# Antibody Fv replacements against the phage tail tube protein GTA-gp10

The target was the phage tail tube protein GTA-gp10 from Kordiimonas sediminis.

Target sequence: MAIPLLGEKTLPWSDGALTLRLSIGTMMELEDHMNMGLMTALQTRFADMTIRDLVMLLLAMTGRDFRDPQLIRNVAAELPRNDIAQTMLAVAECLQANLAPQLTPLTQGDDSAAQP

Starting Fv, with heavy chain (HC) and light chain (LC) each numbered sequentially: VH: QVQLTESGPGLVAPSQSLSITCTVSGFSLTSYAVHWVRQPPGKGLEWLVVINRSGNAAYNSALKSRLSISKDNSKSQVFLKMNSLQTDDTAMYYCARLIPDSYWGQGTTLTVSS VL: DIELTQSPATLSVTPGDSVSLSCRASQSVFMFLHWYQQKSHESPRLLIKYAAFLESGIPSRFSGSGSGTDFTLSINSVETEDFGMYFCQQQSSLPLTFGGGTKLEIK

Co-folded model of the target and the binder:
């Protein structure tokens, strides 16, 4: 198995695996959809995350259209046949790697720490 | 195997400066952030500073005027400096890699005493 | 800064008892809450990551629950090696913060 890129997570899924990523473009699409910033969503909407939110994030992180009703139905149907707890963990790890920039191995952190 | 090891002076007089080194192995400093955390004897843990993979740092605001952090990626070393030491800076000092997994060094004790 | 408040400060128990330790965050940290055990003169040891996920090598008598602001570490049937300090830590935002700890001690 190839070594995953930093910030990517591999999730066992059905007969194979999914690679979870969270690009800037995907973040913008999620923010537009939710009408709120992702950091705000972590503190509000995702504090009591629904199964629909989990499905939305999983679709977005796999590069699929999370607004497509057929894709939503397909993932929702597959979710009970997979380890939901493992899925939540992989999603949480992917969110942290991409939304905590000062702590992530993939992006440059907070510039406010620079000192002369 | 991921490993972090701190080395420092042990005993320092008040008003002096602390310099401690974290040597890492099993991962690259170009891929992971490293944190410093201290723990006074019998007390809780206090986060001090992080240096990310790009070399940018964020500091605990209460200590920012006295702290600086740097690293040498090719030597796998992270350097912490703290100025104007006082007796209440006496603590165990740890370096750690915390995201996404947690790896801690064994710590190095600093005693600030006359 | 996100403040983490642990309660109780001390738990005195007999081996075999089951206990729950509380950690409350001043604002939501989603699932980015971790639990550490620390014995005297040792480095912190990760027990539970992301609120509920048991770290490899940690006995199954440990479990975690919660999301957002209210988190619980549970130990079913405490063993003698479990006595020590327990800290929660958030990794949602900088500065990283730790709870003040709960001391688990033998009665």
């Amino acid at each position: 198995m190839a070594i995953p890129l930093l910030g990517e997570k591999t999730l066992p899924w059905s007969d194979g695996a999914l690679t979870l990523r969270l690009s800037i473009g995907t973040m913008m699409e999620l923010e537009d959809h939710m009408n709120m910033g992702l950091m705000t969503a972590l503190q509000t909407r995702f504090a009591d995350m629904t199964i629909r939110d989990l499905v939305m994030l999983l679709l977005a992180m796999t590069g699929r259209d999370f607004r497509d009703p057929q894709l939503i139905r397909n993932v929702a149907a597959e979710l009970p046949r997979n380890d939901i707890a493992q899925t939540m963990l992989a999603v949480a790890e992917c969110l942290q790697a991409n939304l905590a920039p000062q702590l992530t191995p993939l992006t440059q952190g907070d510039d406010s720490a620079a000192q002369p | 195997q991921v490993q972090l090891t701190e080395s420092g002076p042990g005993l320092v007089a008040p008003s002096q400066s602390l310099s401690i080194t974290c040597t890492v192995s099993g991962f690259s400093l170009t891929s992971y952030a490293v944190h410093w955390v201290r723990q006074p004897p019998g007390k809780g843990l206090e986060w001090l500073v992080v240096i990310n993979r790009s070399g940018n740092a964020a500091y605990n605001s209460a200590l920012k005027s006295r702290l600086s952090i740097s690293k040498d990626n090719s030597k796998s070393q992270v350097f912490l400096k703290m100025n104007s030491l006082q007796t209440d800076d006496t603590a165990m000092y740890y370096c750690a890699r915390l995201i996404p997994d947690s790896y801690w060094g064994q710590g190095t004790t600093l005693t600030v005493s006359s | 800064d996100i403040e983490l408040t642990q309660s109780p400060a001390t738990l005195s128990v007999t081996p075999g008892d089951s206990v729950s330790l509380s950690c409350r965050a001043s604002q939501s940290v989603f699932m980015f809450l971790h639990w550490y055990q620390q014995k005297s003169h040792e480095s912190p040891r990760l027990l539970i990551k992301y609120a509920a996920f048991l770290e490899s090598g940690i006995p199954s008598r440990f479990s975690g629950s919660g999301s957002g602001t209210d988190f619980t570490l549970s130990i079913n049937s405490v063993e003698t090696e479990d006595f020590g300090m327990y800290f929660c830590q958030q990794q949602s935002s900088l500065p990283l913060t730790f709870g003040g700890g709960t001391k688990l001690e033998i009665k």

All structures and binding outcomes here were predicted by computer, and none was measured.

## Round 1: HC A57F and LC F30L

HC Ala57, in CDR-H2, had no steady contact with the target, whereas LC Phe30, in CDR-L1, packed against target Leu42, Phe46, Met49, Ala92 and Leu95. What HC A57F and LC F30L together produced was much weaker predicted binding than that of the starting design, which remained the reference.

The variant could not be placed confidently on the target. Leucine may have filled the hydrophobic patch less fully than a phenyl ring, but the added bulk at HC 57 could also have contributed.

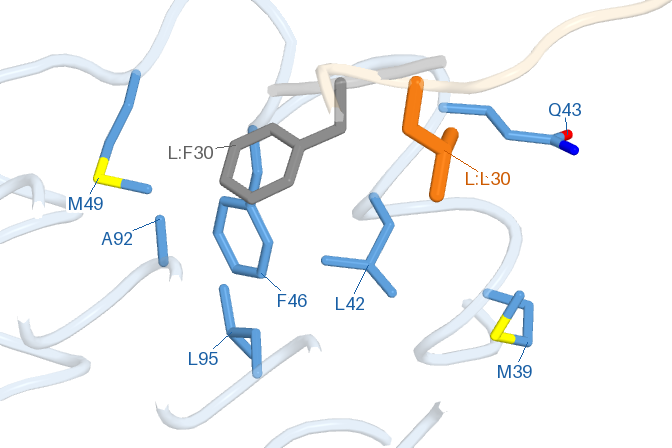
LC F30L near target Leu42, Phe46, Met49 and Leu95, with the old side chain gray, the new one orange and target residues blue. Throughout, dashed lines are the polar contacts of just the one model drawn; a bond that most other predictions lack is treated as absent in the text.

## Round 2: LC F30R

This replacement exchanged the same ring, seated among target Leu42, Phe46 and their neighbors, for a flexible, positively charged side chain. After LC F30R, the predicted affinity was far lower, and the reference stood.

No reliable complex emerged. Burying a charge among nonpolar groups costs hydration with little in return, and both replacements at this position were consistent with a need for a large hydrophobic ring.

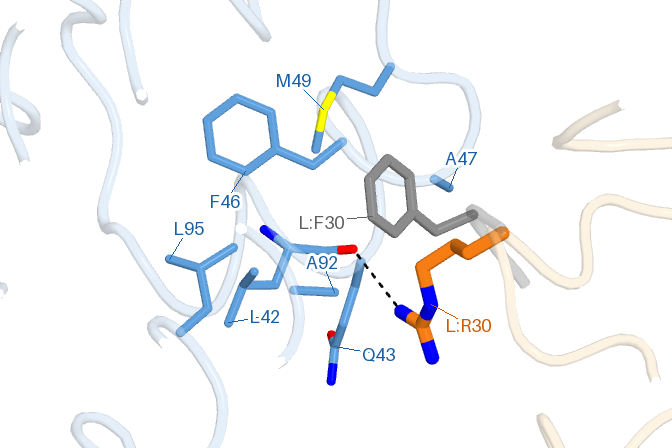
LC F30R near target Leu42, Phe46, Met49 and Leu95.

## Round 3: HC N52R

HC Asn52, in CDR-H2, only grazed target Thr107. HC N52R appeared in the model to impair binding, and it was dropped.

The arrangement of the complex became uncertain. Arginine may have been too long for the space beside this target loop, although the faint original contact did little to explain the loss.

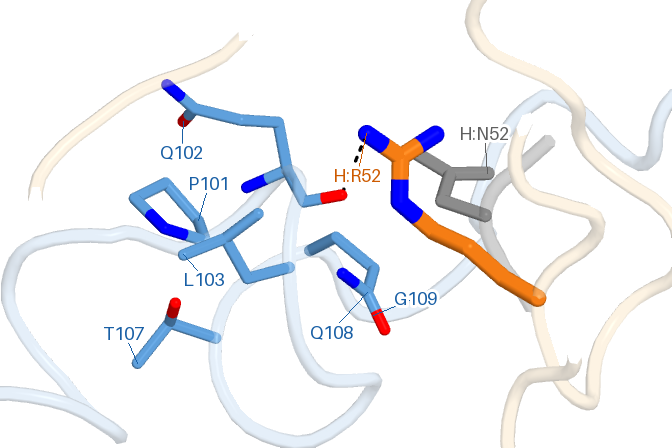
HC N52R near target Gln102, Leu103, Thr107 and Gln108.

## Round 4: LC F32L

LC Phe32, in CDR-L1, lay against target Leu42, Ala92 and Gln96. Judged against the reference, LC F32L conferred greatly diminished predicted binding and was not kept.

The model found no convincing placement. Since leucine is also nonpolar, hydrophobicity alone seemed insufficient, and the broad, flat shape of phenylalanine probably mattered.

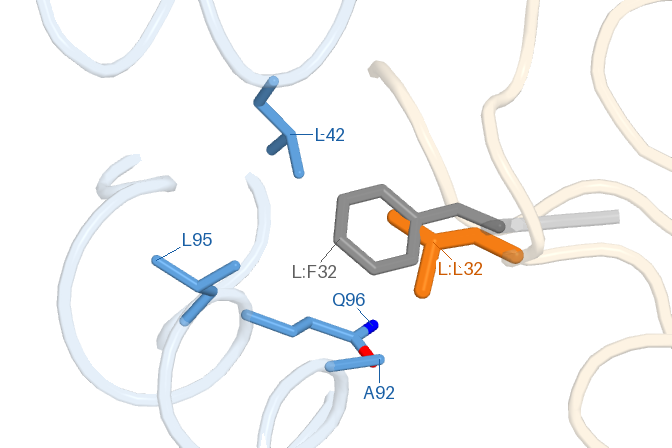
LC F32L near target Leu42, Ala92, Leu95 and Gln96.

## Round 5: HC Y32P and LC F32Y

HC Tyr32, in CDR-H1, made no lasting target contact, while LC Phe32 touched target Leu42, Ala92 and Gln96. The variant with HC Y32P and LC F32Y was predicted to bind much worse, leaving the reference unchanged.

Its position on the target was unresolved. Tyrosine's hydroxyl may have fitted poorly in a largely nonpolar site, or proline may have distorted CDR-H1. The pairing could not distinguish these explanations.

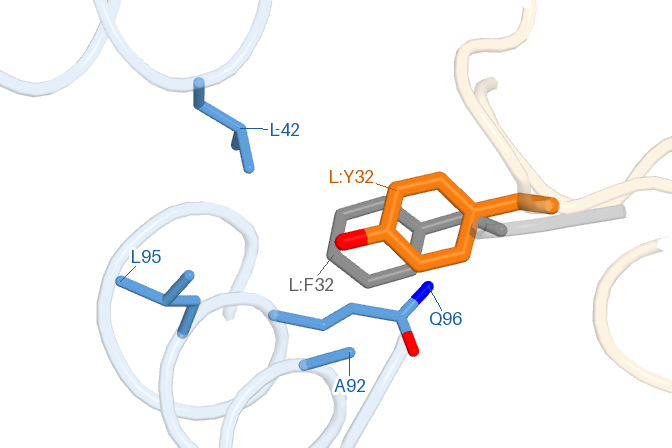
LC F32Y near target Leu42, Ala92, Leu95 and Gln96.

## Round 6: HC A58L

HC Ala58, in CDR-H2, had no consistent contact with the target. What HC A58L produced was weaker predicted binding, so alanine stayed.

No trustworthy pose was obtained, and the contacts offered no explanation. The larger side chain may have disturbed its own loop.

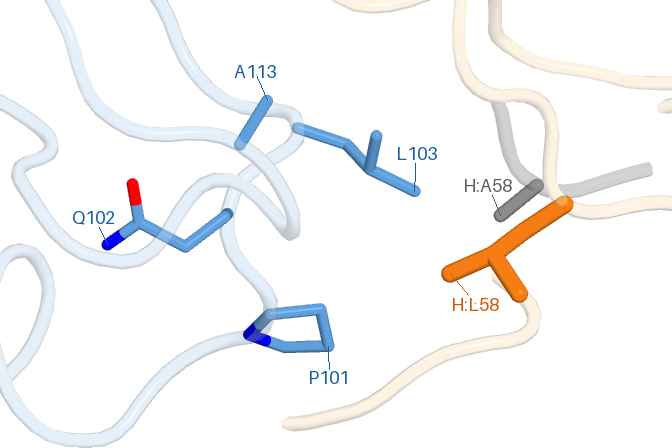
HC A58L near target Pro101, Gln102, Leu103 and Ala113.

## Round 7: HC H35W and LC F32Y

HC His35, in CDR-H1, did not steadily touch the target, and LC Phe32 rested on target Leu42, Ala92 and Gln96. After HC H35W and LC F32Y, the computed affinity was lower, and neither was retained.

The docking was again uncertain. Tryptophan might have crowded the junction between the antibody domains. Both tyrosine variants had now fared poorly, which cast suspicion on the hydroxyl, but each carried a second replacement.

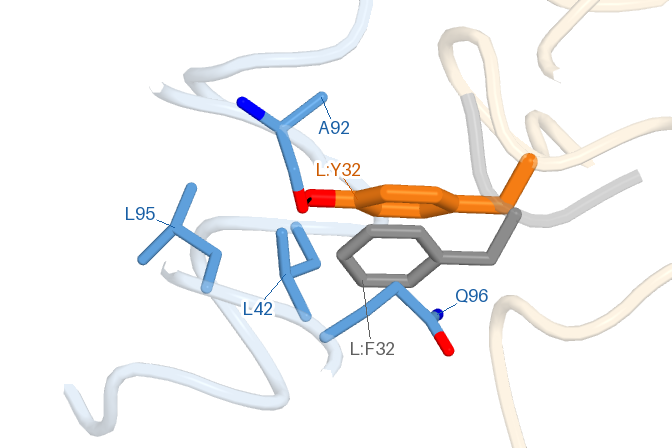
LC F32Y beside target Leu42, Ala92, Leu95 and Gln96.

## Round 8: LC F53W

LC Phe53, in CDR-L2, packed against Ala85 and Leu89 on a target helix. Modeling LC F53W suggested severely impaired binding, and the reference was kept.

No dependable binding geometry was found. Tryptophan preserved aromatic character, but its larger indole probably did not fit where the phenyl ring had met the helix.

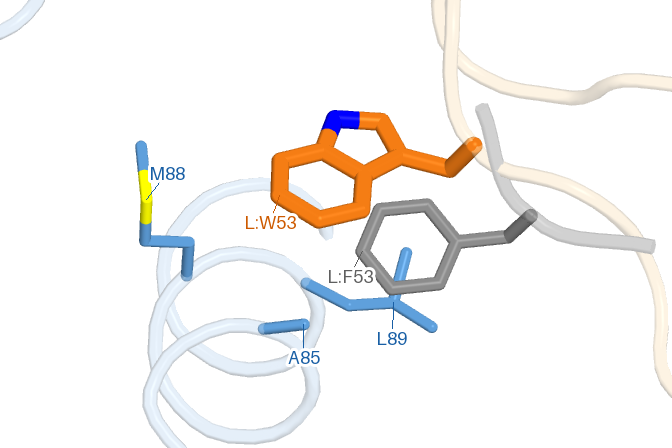
LC F53W near target Ala85, Met88 and Leu89.

## Round 9: HC Y59N and LC L94F

HC Tyr59, in CDR-H2, lacked a steady target contact, while LC Leu94, in CDR-L3, packed on target Gln102 and Leu103. Relative to the reference, HC Y59N with LC L94F conferred diminished predicted binding, and the pair was discarded.

The model could not settle on a complex. A rigid ring may have suited this target segment less than leucine did, or losing the tyrosine may have removed support within the antibody.

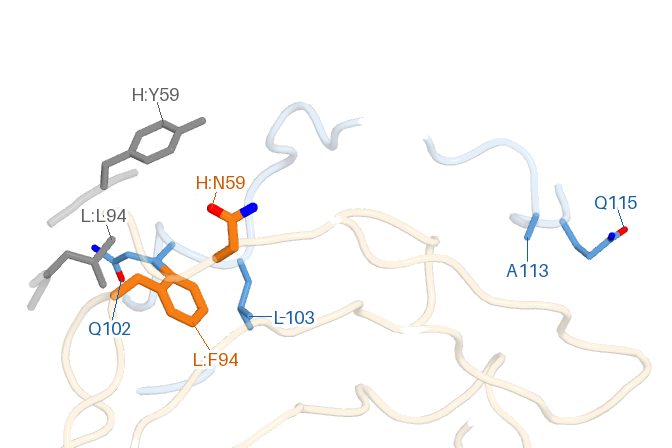
LC L94F and HC Y59N near target Gln102, Leu103, Ala113 and Gln115.

## Round 10: HC A57T

This round changed only HC Ala57, which had no regular partner on the target. The HC A57T variant probably bound about equally, according to the model, and did not displace the reference.

Thr57 likewise made no steady contact. The position seemed to have room for a small branched side chain, but threonine gained nothing there.

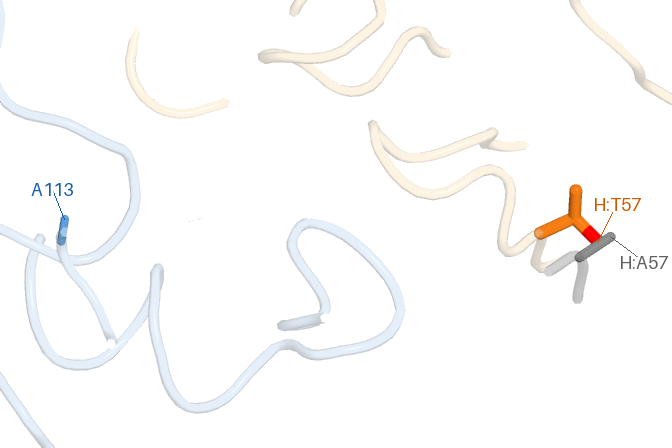
HC A57T near target Ala113.

## Round 11: HC A57T/P100S

HC Ala57 had no steady target contact, and HC Pro100, in CDR-H3, just brushed target Lys9. What HC A57T/P100S produced was essentially unaltered predicted binding, so the reference stayed.

The pose shifted, with Thr57 lightly touching target Pro105 and Ser100 making no lasting contact. Trading one marginal contact for another apparently mattered little.

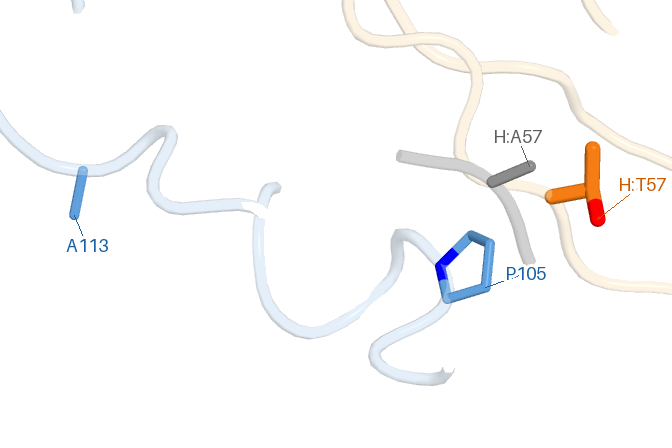
HC A57T near target Pro105 and Ala113.

## Round 12: LC S92M

LC Ser92, in CDR-L3, made only glancing contact with target Met39. After LC S92M, the predicted affinity was higher, and this variant became the reference.

Met92 packed against target Leu42 and Gln43, and LC Ser28 gained a backbone hydrogen bond to target Gln43. Methionine's long, flexible, nonpolar side chain probably reached helix surface that serine could not cover, extending the hydrophobic contact made by CDR-L1.

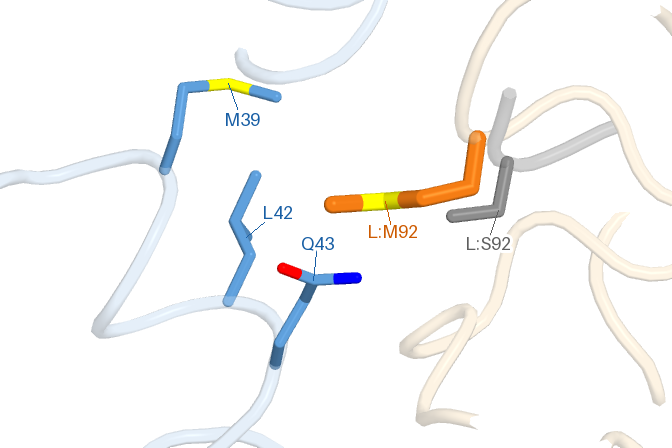
LC S92M near target Met39, Leu42 and Gln43.

## Round 13: HC A57V/P100G

In the new reference, neither HC Ala57 nor HC Pro100 touched the target steadily. HC A57V/P100G appeared in the model to enhance binding, and both replacements joined LC S92M in the reference.

Val57 barely reached target Leu103, while the backbone of Gly100 formed a hydrogen bond to target Gln96. Replacing proline frees a backbone NH, but serine had done that too without gaining the bond, so glycine's extra flexibility or small size may have mattered. Serine had been tried in a different background, however, and neither valine nor glycine was tested alone.

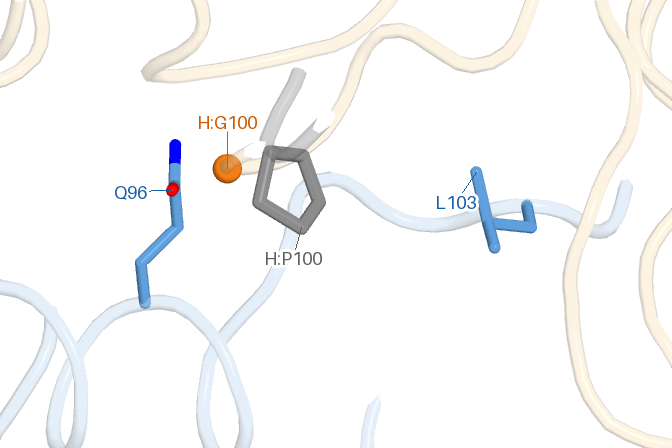
HC P100G near target Gln96 and Leu103.

## Round 14: LC L33F

LC Leu33, in CDR-L1, had no persistent contact with the target. Judged against the reference, LC L33F conferred improved predicted binding and was carried forward.

Phe33 made no steady target contact either, so the contacts did not explain the gain. This position usually points into the antibody domain, where a larger residue might have steadied the loop bearing LC Phe30 and Phe32.

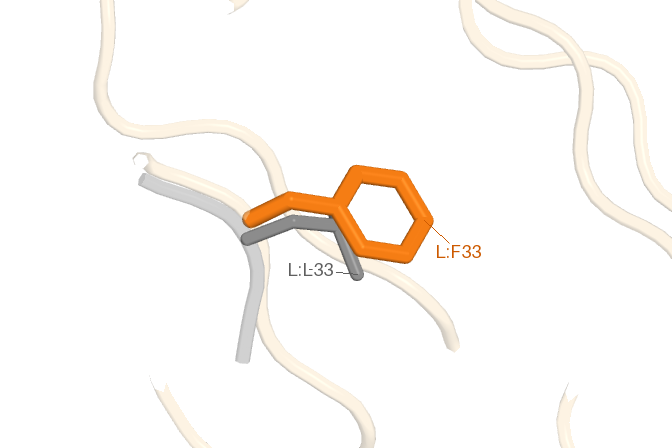
LC L33F, with no target residue close enough to be drawn.

## Round 15: HC V50Q and LC Q91D

HC Val50, in CDR-H2, had no steady target contact, and LC Gln91, in CDR-L3, hydrogen-bonded to target Gln96. The variant with HC V50Q and LC Q91D was predicted to bind about equally, and it was not adopted.

Gln50 grazed target Thr104, and Asp91 bonded to target Gln96 through both backbone and side chain. Meanwhile, LC Phe32 lost its packing on target Leu95. The polar gains and the nonpolar loss may have offset each other.

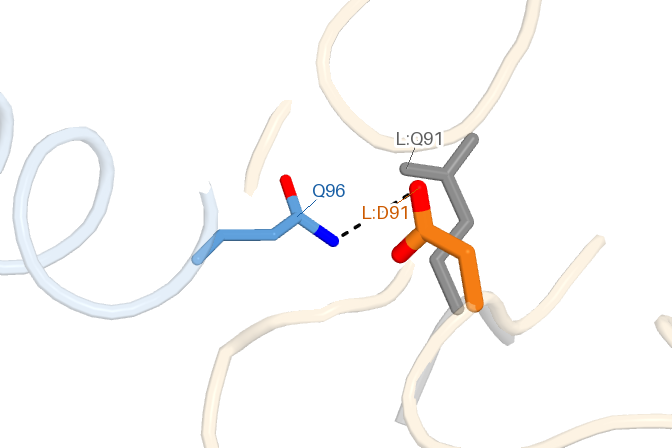
LC Q91D near target Gln96.

## The final design

The best design carried HC A57V/P100G and LC L33F/S92M. It was predicted to bind far better than the starting Fv, with a confidently modeled interface.

Final sequence: VH: QVQLTESGPGLVAPSQSLSITCTVSGFSLTSYAVHWVRQPPGKGLEWLVVINRSGNVAYNSALKSRLSISKDNSKSQVFLKMNSLQTDDTAMYYCARLIGDSYWGQGTTLTVSS VL: DIELTQSPATLSVTPGDSVSLSCRASQSVFMFFHWYQQKSHESPRLLIKYAAFLESGIPSRFSGSGSGTDFTLSINSVETEDFGMYFCQQQMSLPLTFGGGTKLEIK

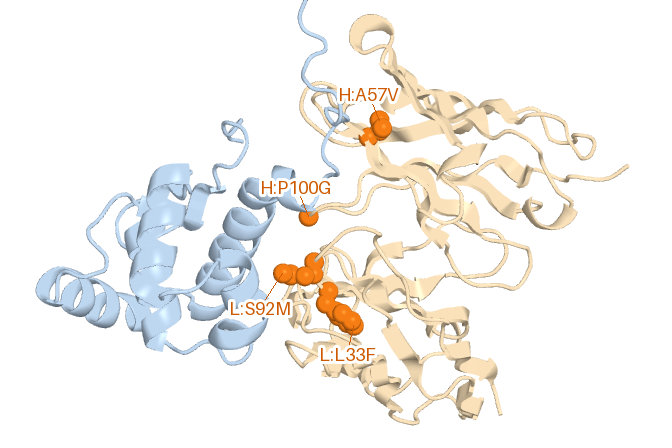
The whole final complex, with the target pale blue, the binder pale orange and side chains that differ from the start as orange spheres.

## What the predictions favored against this target

The predictions favored an interface carried mainly by light-chain hydrophobic residues against the target's helices. LC Phe30 covered target Leu42, Phe46, Met49 and Leu95, LC Phe32 met Ala92, Leu95 and Gln96, and LC Phe53 rested on Ala85 and Leu89. Phenylalanine was preferred at each. A long, flexible, nonpolar residue suited LC 92, where methionine packed on target Met39, Leu42 and Gln43, and LC Leu94 remained against target Leu103.

Target Gln96 was the main polar anchor, hydrogen-bonding with LC Tyr50, LC Gln91 and the backbone of HC Gly100 while HC Ile99 packed against it. LC Ser28 and Ser67 added bonds to target Gln43 and the Ala47 backbone. The predictions also favored phenylalanine at LC 33 and, as a pair, valine at HC 57 with glycine at HC 100.

They disfavored a charge at LC 30, leucine at LC 32, tryptophan at LC 53, and the bulkier arginine at HC 52 and leucine at HC 58. Leucine at LC 30, tyrosine at LC 32 and phenylalanine at LC 94 were suspect too, though each was tested only alongside another replacement.